# Side-chain replacements in a minibinder against ribosomal RNA large subunit methyltransferase H

The target was ribosomal RNA large subunit methyltransferase H from Gammaproteobacteria.

Target sequence: MADVRLIAIGQKMPDWVQTACTEYLSRFRHQFNLILEDLPASKKAGTAAKEEHRKRMLDRLKPSDFLVLLDERGKSYSTVELAEQLTRWELTSRSLVFALGGADGWCEGMCERADSQWSLSRLVFPHPLARIIVVEQLYRADSVRRGHPYHRS

Starting minibinder sequence: GNSYYKSEEEFKKEQEKRFKRILDILKEYLEEKGEDGSLYKEAEKDMEKIIDEMVEEWKKQQQ

This is the structural model for those sequences.
């Protein structure tokens, strides 16, 4: 039983982003079942928004969950490195949760809770697009691990 | 992070490849459903703008 959660601070996505995410999610098979969950975005900004996001995120987590925080301060991975890292995270036997923050990112308290930190890019993505980037990178890494033809190069 | 990329051209090309993979998946789904190409064209336009923005931000980080 390997449901993996991606919990994202909720914002409306362009229709094509939502459609592409749904299609990628349906393509995960067998041992890696990725579930996307939304948390409400704060109506505040900056530090206040990040604190509200922290509270909402912590309410969705068990102490035993293995938290991978999507954060620019984390480590960047190539596809092969992410495939290897995903396997290492799974070997902990803890429920794996990826957390994707809002436009202002995560506060230090979330970084302190995180078991690992993953950086998609040090560049600003428009936040509604970040979900499809995370989902695509996880799918590609999983495809590498399983020899699926999606990863051709 | 982005220290993996040695030039603006290399960075842009890698982002274009990633978005191309996403666009291909979207196209397959839309063709399977018999949808017209309007959602795909919207996605292409958004992605072009986003890549341009990412390149400009990457360049600022190189200073």
């Amino acid at each position: 039983m390997a449901d993996v959660r991606l919990i994202a601070i909720g914002q409306k996505m362009p229709d094509w982003v939502q459609t592409a995410c749904t299609e990628y999610l349906s393509r995960f098979r067998h041992q890696f079942n990725l579930i996307l969950e939304d948390l409400p975005a704060s109506k505040k900004a900056g530090t206040a928004a990040k604190e509200e996001h922290r509270k909402r995120m912590l309410d969705r987590l068990k102490p035993s969950d293995f938290l991978v925080l999507l954060d620019e301060r984390g480590k960047s991975y190539s596809t092969v490195e992410l495939a290897e890292q995903l396997t290492r995270w799974e070997l902990t036997s803890r429920s794996l949760v990826f957390a994707l923050g809002g436009a202002d990112g995560w506060c230090e308290g979330m970084c302190e809770r995180a078991d690992s930190q993953w950086s998609l890019s040090r560049l600003v993505f428009p936040h509604p697009l970040a979900r499809i980037i995370v989902v695509e990178q996880l799918y590609r890494a999983d495809s590498v691990r399983r020899g699926h033809p999606y990863h051709r190069s | 992070g982005n220290s993996y990329y040695k030039s603006e051209e290399e960075f842009k090309k890698e982002q274009e490849k990633r978005f191309k993979r996403i666009l291909d998946i979207l196209k397959e789904y839309l063709e399977e459903k018999g949808e017209d190409g309007s959602l795909y064209k919207e996605a292409e336009k958004d992605m072009e703008k986003i890549i341009d923005e990412m390149v400009e931000e990457w360049k600022k980080q190189q200073q």

All structures and effects described here came from computation, not from experiment.

## Lys17→Glu and Glu32→Lys

Making Lys17→Glu and Glu32→Lys in the binder's first helix gave a predicted gain over the starting design. Position 17 had no stable target contact before or after. Binder Glu32 had sat near target Glu23, pairing two negative charges, whereas the lysine just grazed that residue. Relief of repulsion was the likely benefit, although neither replacement was tried alone. This mutant became the running best.

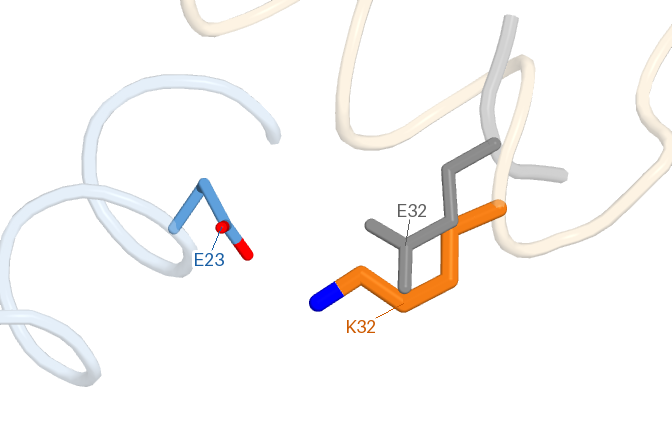
Binder Glu32→Lys beside target Glu23, with the old side chain gray, the new one orange and the target residue blue. Dashes in these pictures mark polar contacts in a single prediction; only those that persist from model to model count as bonds in the text.

## Ile25→Leu, Leu39→Asp, Lys45→Glu and Asp46→Glu

The combination of Ile25→Leu, Leu39→Asp, Lys45→Glu and Asp46→Glu was computed to be strongly unfavorable and was dropped. Binder Ile25 had rested against target Glu23, Tyr24 and Arg27. In the binder's second helix, Leu39 had covered target Asp15, Trp16 and Thr19, Asp46 had hydrogen-bonded to target Trp16, and Lys45 had no lasting partner. The mutant could not be placed reliably, but a new carboxylate near target Asp15 may have contributed.

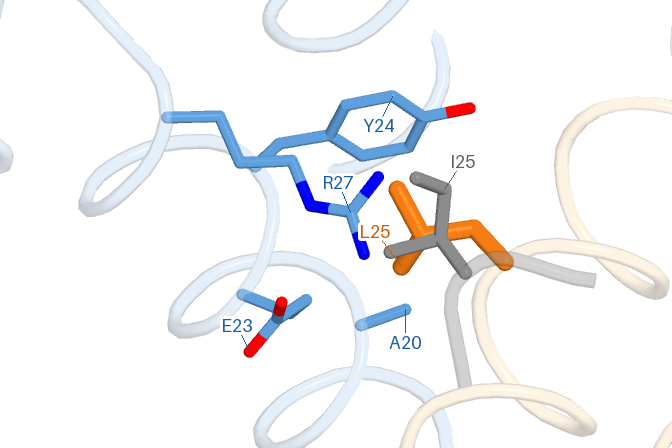
Binder Ile25→Leu with target Ala20, Glu23, Tyr24 and Arg27.

## Ala43→Gly

With Ala43→Gly, predicted affinity was far lower, and alanine stayed. Its methyl group, on the second helix, had packed against target Trp16, and no dependable binding geometry emerged without it. Glycine both removes that contact surface and tends to destabilize helices, so either effect could have mattered.

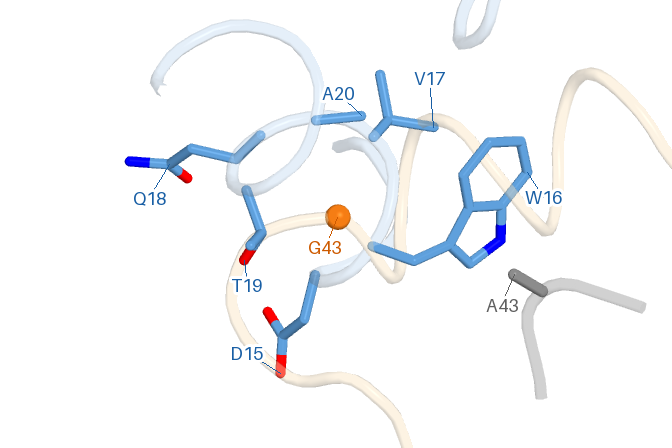
Binder Ala43→Gly, overlaid on the earlier design's pose, near target Asp15, Trp16 and Thr19.

## Asp46→Phe

The calculation strongly disfavored Asp46→Phe, which was not kept. The binder's aspartate had both packed against target Trp16 and hydrogen-bonded to it, while the mutant's placement was uncertain. A phenyl ring is bulkier and has no oxygen to accept that bond, which suggested that hydrophobic surface was no substitute here.

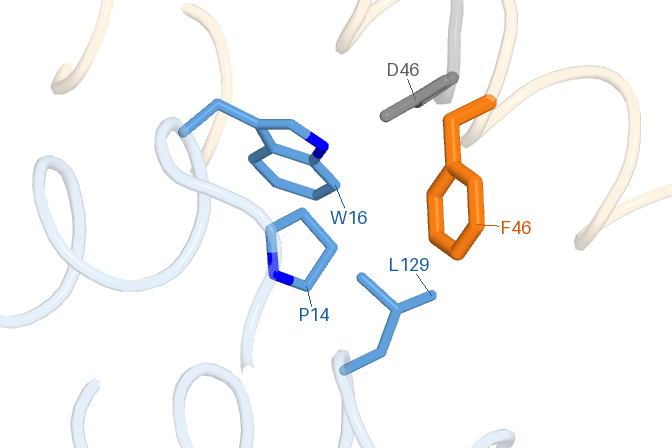
Binder Asp46→Phe with target Pro14, Trp16 and Leu129.

## Glu42→Thr

Glu42→Thr left predicted affinity about the same, so the running best stood. On the second helix, the glutamate had leaned on target Trp16, and the shorter threonine hardly reached it. This particular contact with the tryptophan apparently contributed little.

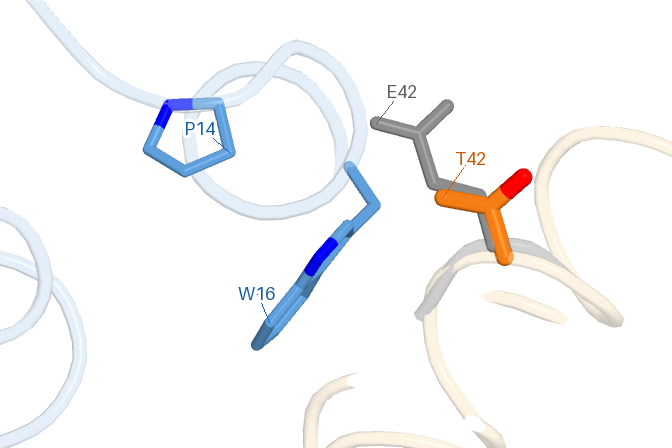
Binder Glu42→Thr with target Pro14 and Trp16.

## Arg21→Lys, Ile25→Leu, Ser38→Gly and Asp46→Ser

The mutant carrying Arg21→Lys, Ile25→Leu, Ser38→Gly and Asp46→Ser was predicted to bind much more weakly and was discarded. Binder Arg21, on the first helix, had formed a salt bridge with target Glu136 and lain against target Arg140 and Tyr150. Binder Ser38 had no regular contact, but Ile25 and Asp46 both did. With several interface residues altered and no trustworthy model of the complex, the cause could not be assigned.

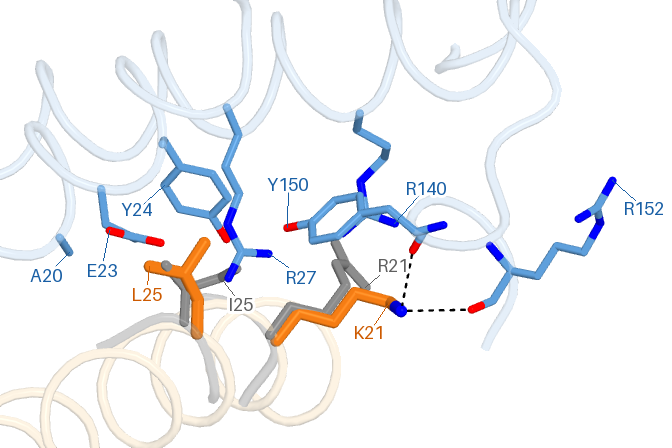
Binder Arg21→Lys and Ile25→Leu near target Glu23, Tyr24, Arg27, Arg140 and Tyr150.

## Ser3→Asp and Arg18→Ser

Ser3→Asp with Arg18→Ser produced a large predicted loss, and neither was retained. Binder position 3, in a loop, had no persistent contact in either form. Binder Arg18, on the first helix, had made a salt bridge with target Glu136, whereas serine only brushed target Arg140. Binder Arg21 also lost its bridge to Glu136 and its packing against Arg140, suggesting that Arg18 helped hold this whole patch in place.

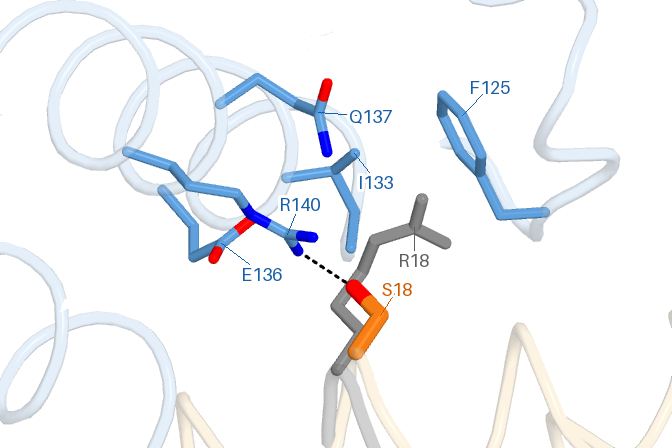
Binder Arg18→Ser near target Ile133, Glu136, Gln137 and Arg140.

## Arg21→Glu

The charge reversal Arg21→Glu was computed to be highly unfavorable, so arginine remained. The arginine had paired with target Glu136 while tolerating the nearby positive charge of target Arg140. Glutamate did the opposite, bridging to Arg140 while sitting near Glu136. The two salt bridges were evidently not interchangeable, perhaps because arginine also supplied packing against target Arg140 and Tyr150.

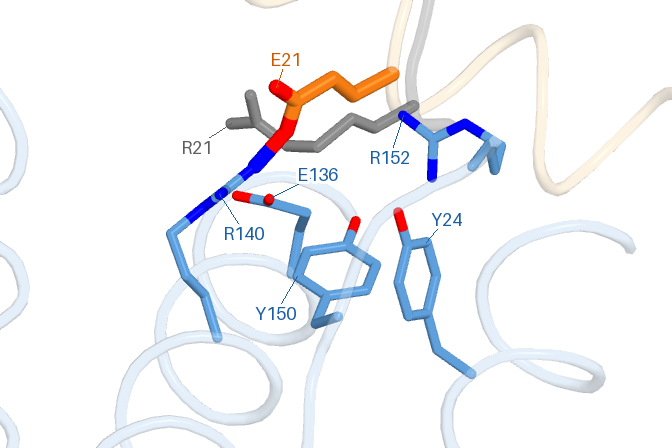
Binder Arg21→Glu near target Glu136, Arg140 and Tyr150.

## Phe11→Tyr, Arg18→Pro, Arg21→Tyr and Ile25→Phe

Predicted affinity was lower with Phe11→Tyr, Arg18→Pro, Arg21→Tyr and Ile25→Phe, and this first-helix set was left behind. Binder position 11 lost its contact with target Leu123, and Pro18 met target Arg122. Binder Tyr21 preserved the packing against target Arg140 and Tyr150, as Phe25 did against target Glu23, Tyr24 and Arg27. Both salt bridges to target Glu136 disappeared, however, a plausible cost that packing may not have repaid.

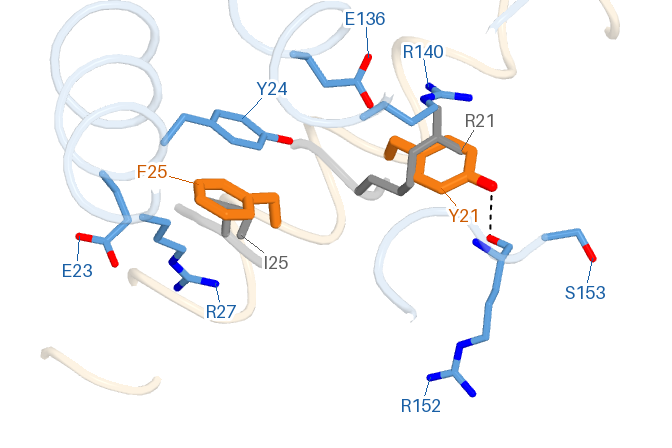
Binder Arg21→Tyr and Ile25→Phe near target Glu23, Tyr24, Arg27, Glu136 and Arg140.

## Ala43→Arg

Ala43→Arg was heavily disfavored by the calculation and was not adopted. Alanine had fitted against target Trp16, but the arginine mutant had no well-defined position on the target. Taken with the glycine result, this suggested a site suited to a small, helix-favoring side chain.

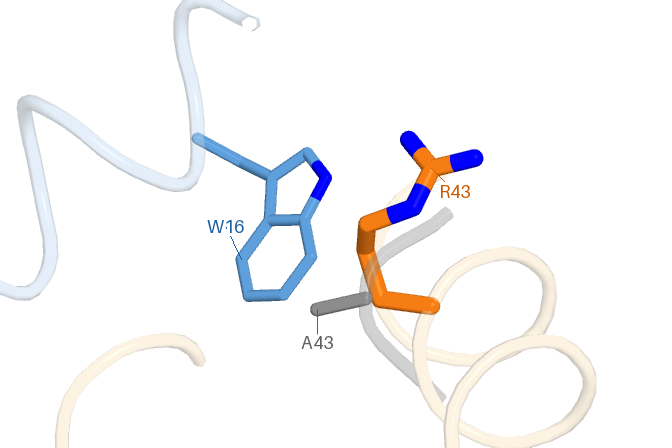
Binder Ala43→Arg with target Trp16.

## Arg21→Ile and Asp46→Ile

A large predicted loss followed Arg21→Ile and Asp46→Ile, leaving the running best unchanged. Isoleucine could supply neither the salt bridge to target Glu136 nor the hydrogen bond to target Trp16. Either omission might have been responsible, and the modelled complex was too uncertain to show new contacts.

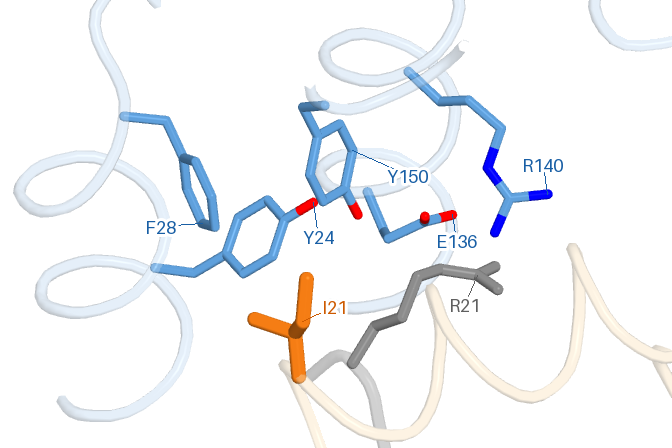
Binder Arg21→Ile near target Tyr24, Glu136, Arg140 and Tyr150.

## Tyr29→Arg

The Tyr29→Arg mutant was predicted to bind more tightly and became the running best. On the first helix, tyrosine had packed against target Thr19 and Glu23. Arginine kept both contacts, reached target Thr22 and formed a salt bridge with Glu23, although binder Leu39 lost touch with Thr19. Its long chain probably preserved the packing while bringing a complementary charge to the acidic residue.

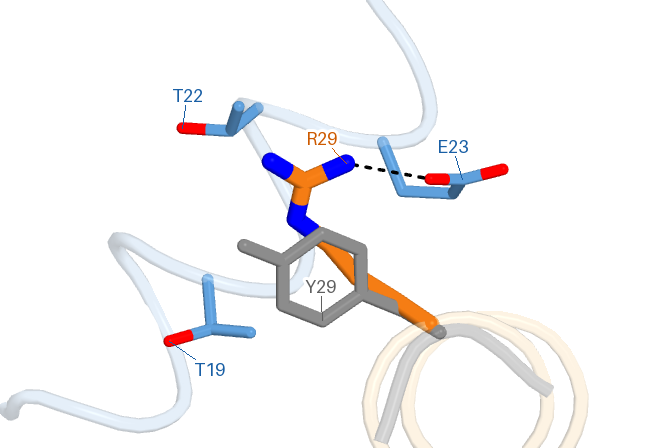
Binder Tyr29→Arg with target Thr19, Thr22 and Glu23.

## Arg18→Leu, Arg21→Lys, Arg29→Tyr and Asp46→Glu

Together, Arg18→Leu, Arg21→Lys, Arg29→Tyr and Asp46→Glu were computed to be very unfavorable, and none was kept. In the running best, binder Arg18 had touched target Leu123, Arg21 and Arg29 had bridged to target Glu136 and Glu23 respectively, and Asp46 had hydrogen-bonded to target Trp16. The mutant gave no reliable arrangement to inspect. Conserving charge at positions 21 and 46 was not enough in this combination.

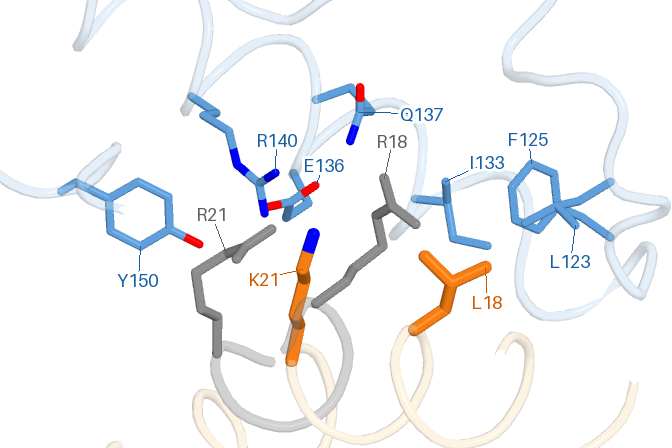
Binder Arg21→Lys and Arg18→Leu near target Leu123, Glu136, Arg140 and Tyr150.

## Gly1→Asn and Tyr4→Phe

Gly1→Asn with Tyr4→Phe was computed to be roughly neutral and was not carried forward. Neither original residue, in the binder's N-terminal loop, had engaged the target consistently. Afterward Asn1 merely skimmed target Ser76 and Phe4 still had no partner, consistent with a peripheral role.

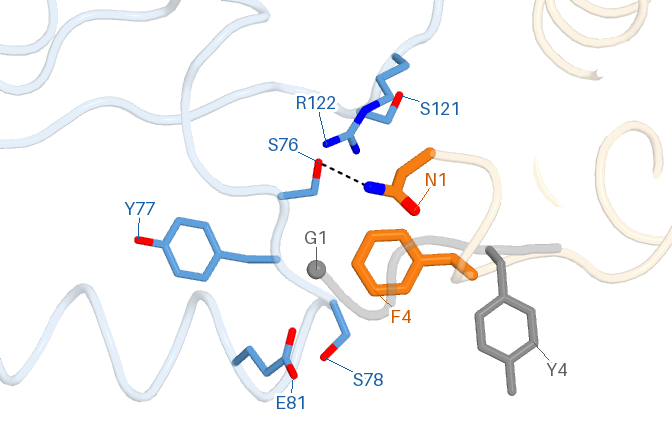
Binder Gly1→Asn and Tyr4→Phe, with the old binder overlaid on the new pose, near target Ser76, Tyr77 and Arg122.

## Glu14→Pro, Gln15→Met, Glu42→Ala and Glu57→Gln

The calculation favored Glu14→Pro, Gln15→Met, Glu42→Ala and Glu57→Gln, and all four entered the running best. On the first helix, position 14 remained without a stable contact, and position 15 exchanged a faint touch on target Leu123 for one on Ile133. On the second, positions 42 and 57 loosened their contacts with target Trp16 and Val124 respectively.

Elsewhere, binder Arg18 gained packing against target Ile133 and Gln137, and binder Leu39 regained target Thr19. Binder Phe19 lost target Ile133, while binder Met54 lost target Val124 and Phe125. These mixed changes did not clearly explain the result or single out one replacement.

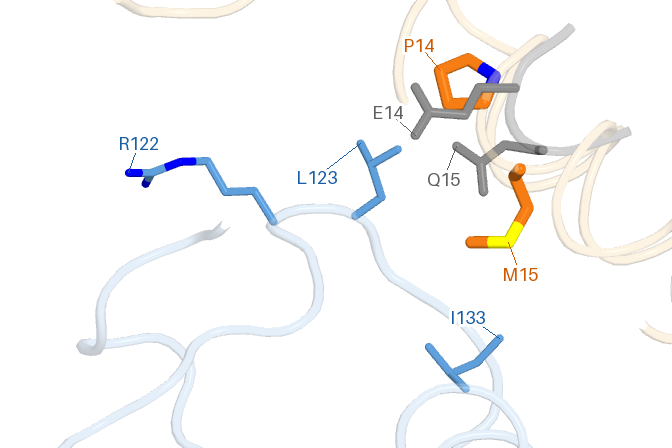
Binder Gln15→Met and Glu14→Pro with target Arg122, Leu123 and Ile133.

## Leu26→Tyr and Met47→Phe

With Leu26→Tyr and Met47→Phe, predicted affinity was much lower, and the pair was dropped. Binder Leu26, on the first helix, had touched target Thr19. Tyrosine added packing against target Asp15 and Trp16 and a hydrogen bond to Asp15. On the second helix, Phe47 lost the contact that methionine had made with Trp16.

The binder shifted, gaining some contacts but losing the packing of Arg18 against target Glu136 and Gln137 and of Arg21 against target Arg140. The larger rings may have forced a fit that came at the expense of the charged patch.

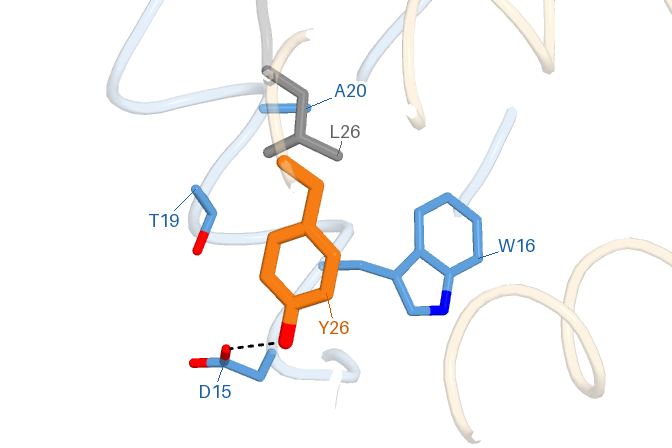
Binder Leu26→Tyr with target Asp15, Trp16, Thr19 and Ala20.

## The final design

The overall best design carried Glu14→Pro, Gln15→Met, Lys17→Glu, Tyr29→Arg, Glu32→Lys, Glu42→Ala and Glu57→Gln. It was predicted to bind far more tightly than the start, and its interface was modelled with confidence.

Final sequence: GNSYYKSEEEFKKPMEERFKRILDILKERLEKKGEDGSLYKAAEKDMEKIIDEMVEQWKKQQQ

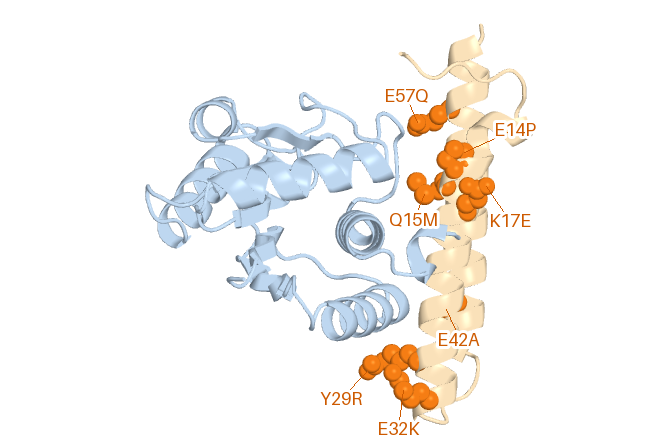
The final complex, with the target pale blue, the binder pale orange and side chains that differ from the start as orange spheres.

## What the predictions favored against this target

On the binder's first helix, the predictions favored long, positive side chains facing the target's acids. In the final model, Arg18 and Arg21 formed salt bridges with target Glu136, and Arg29 and Lys32 with target Glu23, while binder Glu28 paired with target Arg27. The binder's aliphatic Ile22, Ile25 and Leu26 packed between these charges, around target Tyr24, Ile132 and Thr19.

On the second helix, the favored arrangement surrounded target Trp16 with a small Ala43, a hydrogen-bonding Asp46 and nonpolar Leu39 and Met47, while position 42 tolerated smaller residues. Binder Phe11 and Met54 covered target Leu123, and binder Ile50 met target Pro126 and Leu129, though none of these three was tested alone.

The single replacements argued against glycine or arginine at binder position 43, phenylalanine at 46 and a negative charge at 21. Less directly, the combined mutants argued against giving up Arg18, Arg21 or Asp46, or placing aromatic rings at both 26 and 47.